The binder covered a largely helical surface of an HTH IS408-type domain-containing protein from Actinomycetes. This surface was rich in arginines, beside which lay a nonpolar patch and short loops with exposed backbone.

Target sequence: MVRKIQAKLVLRLRAQGLSGRAIARSQGMSRRSVSDVLDAARAVGVGWDDVAGKTDGEVYALLFPGRGERESVYEQPDWARVHRELARVGVTLRILHGEYADGCRRTGKPHMGYDRFCKLYAAYVQKLA

Starting nanobody (VHH): EVQLLESGGGLVQPGGSLRLSCAASGRTLSNYAMAWFRQAPGKERELVSEIEDDGGTDYADSVKGRFTISRDNSKNTLYLQMNSLKPEDTAVYYCNAADWSGGKLYQYWGQGTLVTVSS

Here is the predicted structure of the unmutated complex.
Amino acid sequence: MVRKIQAKLVLRLRAQGLSGRAIARSQGMSRRSVSDVLDAARAVGVGWDDVAGKTDGEVYALLFPGRGERESVYEQPDWARVHRELARVGVTLRILHGEYADGCRRTGKPHMGYDRFCKLYAAYVQKLA
Amino acid sequence: EVQLLESGGGLVQPGGSLRLSCAASGRTLSNYAMAWFRQAPGKERELVSEIEDDGGTDYADSVKGRFTISRDNSKNTLYLQMNSLKPEDTAVYYCNAADWSGGKLYQYWGQGTLVTVSS
């Protein structure tokens, strides 16, 4: 998967004359990840000059619109809802994690495991106090 | 003005072979990276294979070992030999020429040639 900081860098290096293979080797990227950036740039019709003045985040969004919904970064639970529901009789964090995970599976988004879910909920509650 | 014209597409049974050609006119493309892309119905266009101006090749994982990209600079033509074809290879195949050097991307696309792999 292409990280946000890699997209702009790939375009810069390609414009400098490095082959896709050389970019992958020098940057520790898979050749597929380098190709994904260059393919997206072809599809949008942009070269280095078009992106040189943009931030890494802006370049990533230009090349991969909507990819944020499919990144390996976990979809965040609605912590306010989790907190409200947990106060109901018979509702547990295990149940709420299951609902969260099922929702993510239906939309094709990655989900965090139960241990991380509980840790992040505890952090959310601490901020409320 | 560069024009790219693909040919060689058609209907073939699984396990069969096709050879795609992309004839370029208007200028010599020896300094360009040349590539084959494909787009199946309802899917995003994807890179199939690239051959860089230094002769280096790259392939999508789904086609490695089955497809071979090559170019003949004397004929200004790009080729894709497709062996062991599968139904999932069904797509419109596009030729692309891209000059990445310097700051501006100069690129050209062909009109596409349909490959159908059907049992």

Residues are numbered sequentially along each chain, not by an antibody scheme. All structures and binding effects were computed, not measured.

Initially, acidic binder residues in and near CDR2 paired with target R14, R21, R32 and R42. CDR3 lay against target L38, A41, G45 and V46 and formed backbone hydrogen bonds nearby.

## Step 1: N96->H

In the binder's CDR3, N96 hydrogen-bonded to target R42. Swapping it for histidine was predicted to be neutral, so the starting design was kept. The ring rested against R42, perhaps making up for the lost bond.

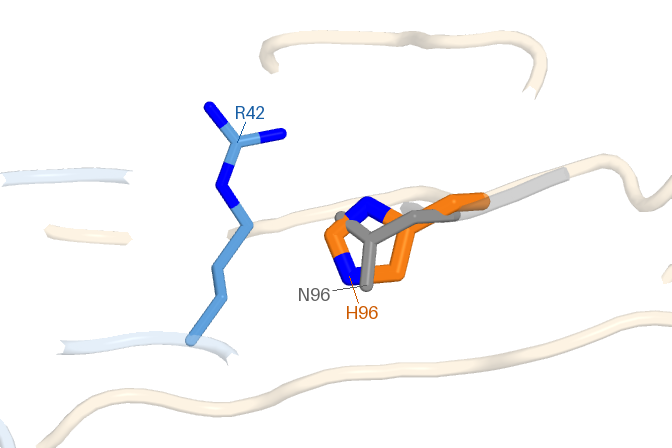
N96->H beside target R42, with the old side chain gray, the new one orange and target residues blue. These views use one predicted model apiece and draw its polar contacts as dashes; the text counts only contacts that most of the models share.

## Step 2: N96->Q

Glutamine lengthened the same amide side chain, the partner of target R42, by one carbon. This was predicted to be deleterious. Q96 hardly grazed R42, and binder F37 lost its contact with that arginine, although binder K104 gained a salt bridge to target D50. The longer amide probably sat poorly for hydrogen bonding.

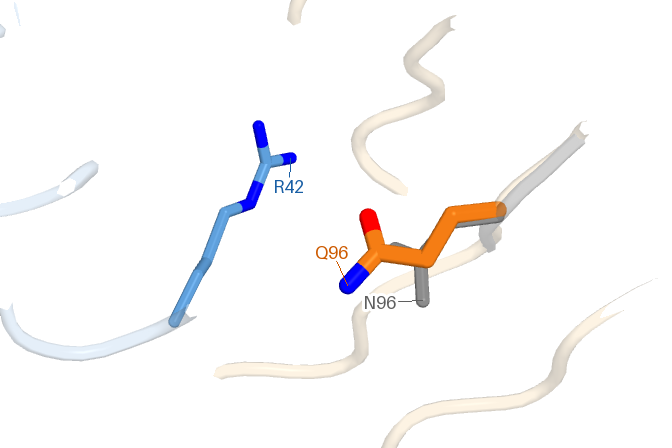
N96->Q with target R42.

## Step 3: G103->D

Aspartate replaced CDR3 residue G103, whose backbone hydrogen-bonded to the backbones of target W48 and D49. The predicted effect was deleterious. Both bonds survived and D103 added contact with W48, so the contacts alone did not explain the result. A side chain may have strained a turn suited to glycine.

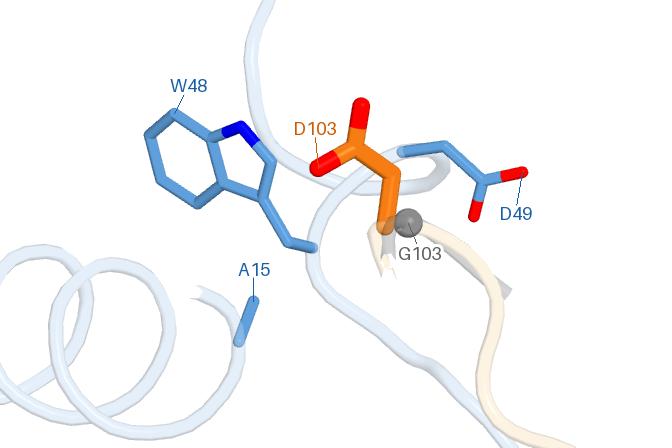
G103->D with target A15, W48 and D49.

## Step 4: E52->K

CDR2 residue E52 formed a salt bridge with target R14, touched S19 and hydrogen-bonded to the G20 backbone. Reversing its charge with lysine was predicted to be strongly deleterious. The complex could not be modelled reliably, plausibly because attraction to R14 had become repulsion.

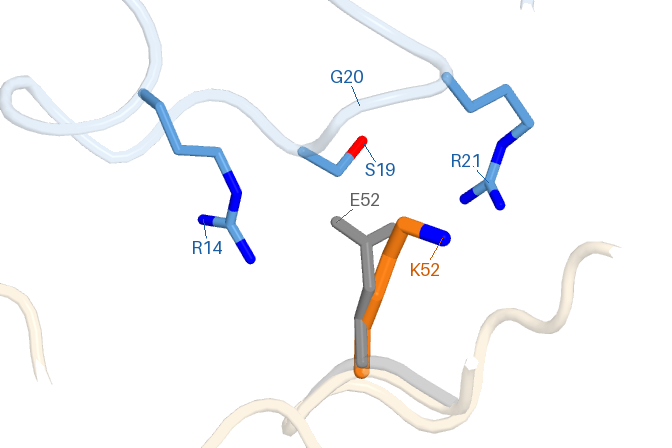
E52->K with target R14, S19, G20 and R21.

## Step 5: G103->Y

Binder G103, the backbone partner of target W48 and D49, next became tyrosine. The swap was predicted to be deleterious. Y103 kept both bonds and leaned on target A15 and W48, but binder W100 lost touch with target A41. Accommodating the ring may have shifted the loop.

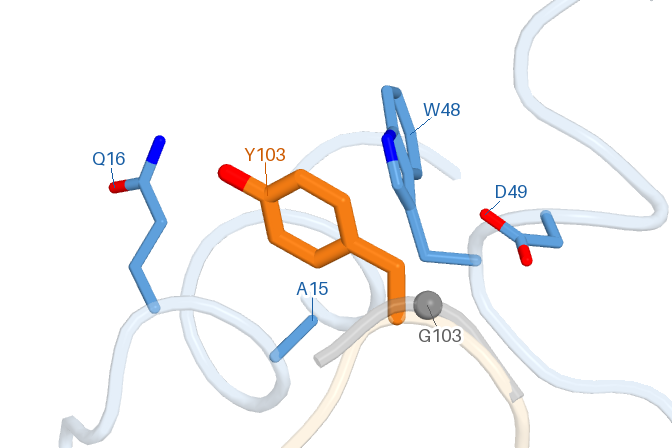
G103->Y with target A15, Q16, W48 and D49.

## Step 6: W100->Y

CDR3 residue W100 nestled among target R14, L38, A41 and R42. Tyrosine in its place was predicted to be deleterious, and no dependable binding arrangement emerged. The smaller ring probably covered less of the patch formed by nonpolar residues and arginine stems.

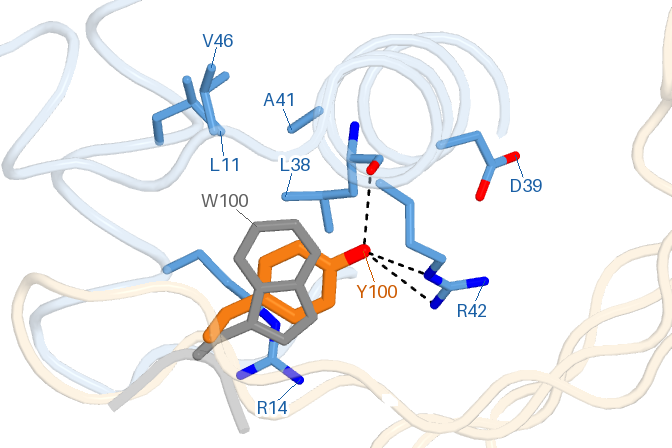
W100->Y amid target residues including R14, L38, A41 and R42.

## Step 7: S101->K

Lysine replaced CDR3 residue S101, which only brushed target A15. Predicted to be beneficial, this swap was carried forward in the best design so far. K101 lay against target G17 and formed no salt bridge, suggesting that its reach mattered more than its charge.

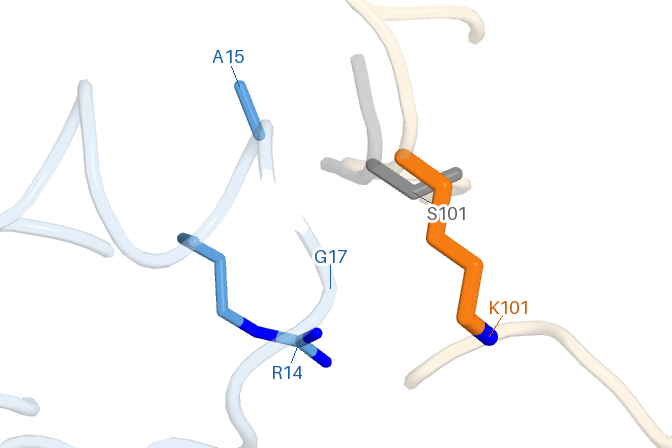
S101->K with target R14, A15 and G17.

## Step 8: L105->F

Binder L105, in CDR3, rested on target G45 and V46. Against the best design so far, now carrying K101, phenylalanine here was predicted to be deleterious. F105 additionally reached target R42 and G47, and binder W100 gained contact with target L11. These gains left the result unexplained, though the rigid ring may have fitted less comfortably than leucine.

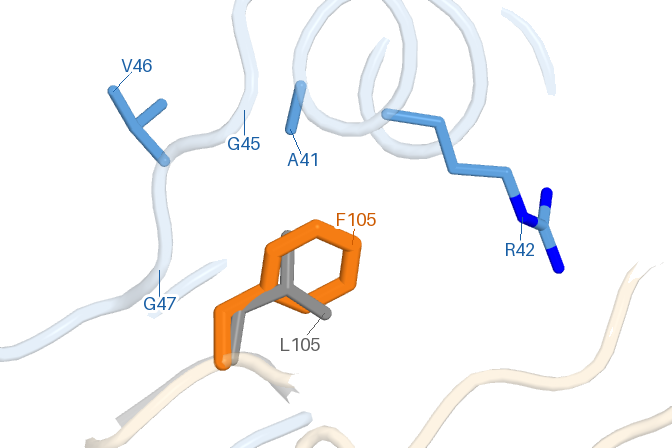
L105->F with target A41, R42, G45, V46 and G47.

## Step 9: G56->E

CDR2 residue G56, in only marginal contact with target R21 and R31, became glutamate. The swap was predicted to be neutral and was not kept. E56 formed salt bridges with both arginines, while binder D54 lost a hydrogen bond to target S19. That loss, or the cost of stripping water from the charges, may have cancelled the gain.

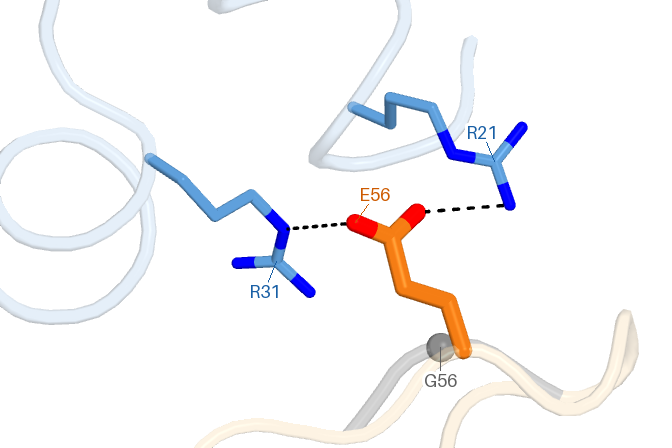
G56->E with target R21 and R31.

## Step 10: W100->Y alongside K101

Tyrosine again replaced binder W100, which lay in the patch around target L38, this time with K101 next door. The effect was predicted to be deleterious. Y100 touched target R14, L38 and R42 and hydrogen-bonded to R42 and the L38 backbone, while binder A98 also met R42. The added bonds apparently could not replace tryptophan's broad surface.

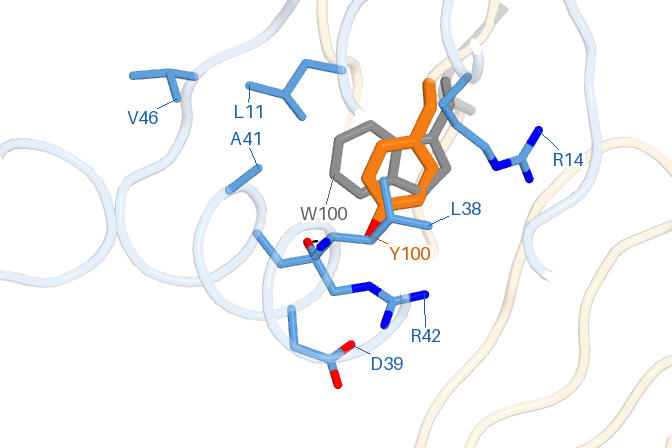
W100->Y with target residues including L11, R14, L38 and R42.

## Step 11: M34->D

CDR1 residue M34 had no lasting contact with the target. Aspartate here was predicted to be severely deleterious, and the binder's placement became uncertain. This position usually points into a nanobody's core, so a buried charge may have disrupted the fold.

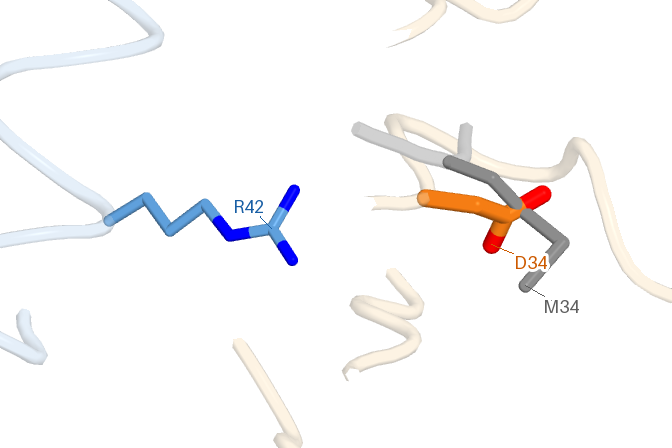
M34->D with target R42.

## Step 12: L105->R

Arginine took the place of binder L105, which covered target G45 and V46. A strongly deleterious effect was predicted, with no trustworthy model of the complex. A long, positive side chain was probably ill suited to a nonpolar spot near target R42.

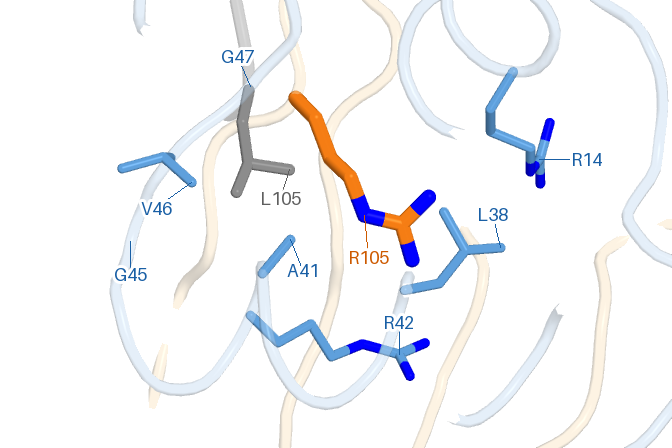
L105->R with target residues including R42, G45 and V46.

## Step 13: G103->K

Binder G103, bonded through its backbone to target W48 and D49, was swapped for lysine. This was predicted to be deleterious. K103 touched D49 and kept that backbone bond, but the bond to W48 disappeared, as did binder L105's contact with target G45. Acidic, aromatic and basic replacements had all fared worse, suggesting that glycine's small size or flexibility mattered.

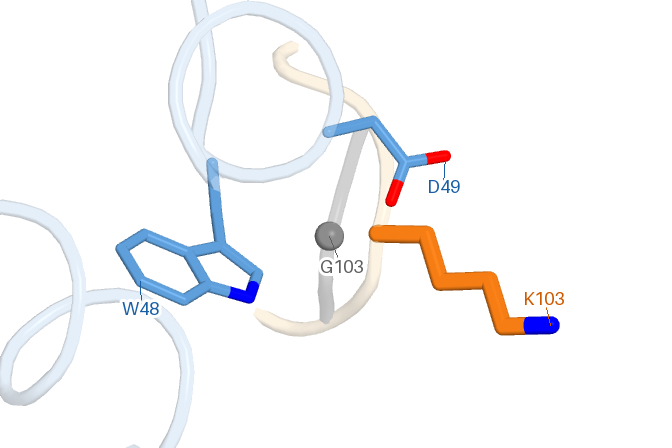
G103->K with target W48 and D49.

## Step 14: A33->D

CDR1 residue A33 scarcely reached target R14 and R42. Aspartate here was predicted to be strongly beneficial, and it joined K101 in the best design so far. D33 formed a salt bridge with R14, binder E50 gained one with target R31, and binder W100 reached target L11. Against this, binder D54 lost its bond to target S19, and K101 sat near the like-charged R14. Unlike the added acid at binder position 56, D33 may have helped by securing an arginine on which W100 also rested.

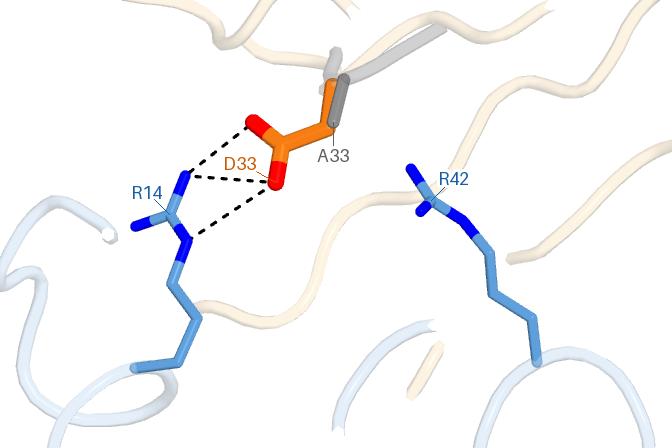
A33->D with target R14 and R42.

## Step 15: D58->N

CDR2 residue D58 now formed a salt bridge with target R32 and a hydrogen bond with S35. Removing its charge with asparagine was predicted to be neutral, and aspartate stayed. N58 kept only the S35 bond. The salt bridge may have been dispensable because binder D61 also paired with R32.

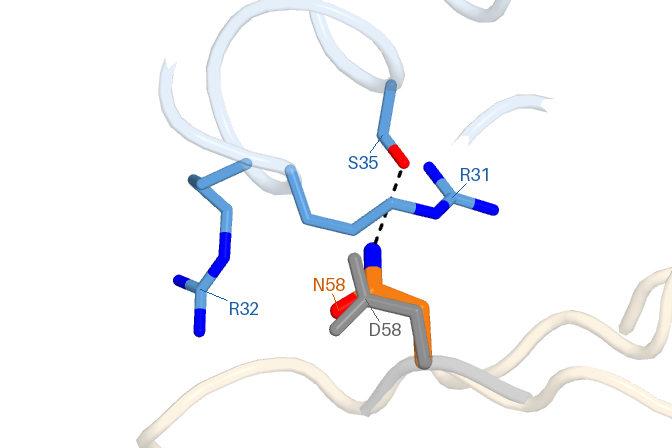
D58->N with target R31, R32 and S35.

## The resulting design

The best design overall combined S101->K and A33->D, which together were predicted to be strongly beneficial relative to the start.

Final sequence: EVQLLESGGGLVQPGGSLRLSCAASGRTLSNYDMAWFRQAPGKERELVSEIEDDGGTDYADSVKGRFTISRDNSKNTLYLQMNSLKPEDTAVYYCNAADWKGGKLYQYWGQGTLVTVSS

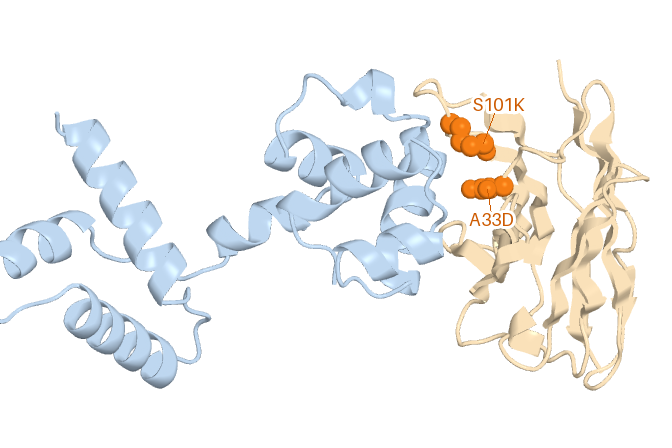
The final complex, with the target pale blue, the binder pale orange and the side chains from A33->D and S101->K as orange spheres.

## What this target wanted

The predictions favored acidic binder residues facing the target's arginines: D33, E52 and D53 at R14, D54 at R21, E50 and E52 at R31, E50 at R42, and D61 at R32. Not every salt bridge counted, since adding a charge at binder position 56 or removing one at 58 made little difference.

In the binder's CDR3, they favored tryptophan at 100 for the patch around target L38, lysine over serine at 101, glycine at 103 for backbone pairing, and leucine at 105 against target G45 and V46. Asparagine or histidine served at 96, but glutamine did less well.

The predictions argued most strongly against positive charge at binder positions 52 and 105, and against an acid at the probably buried position 34. They also disfavored a smaller ring at 100, a side chain at 103 and an aromatic ring at 105, even where these added contacts.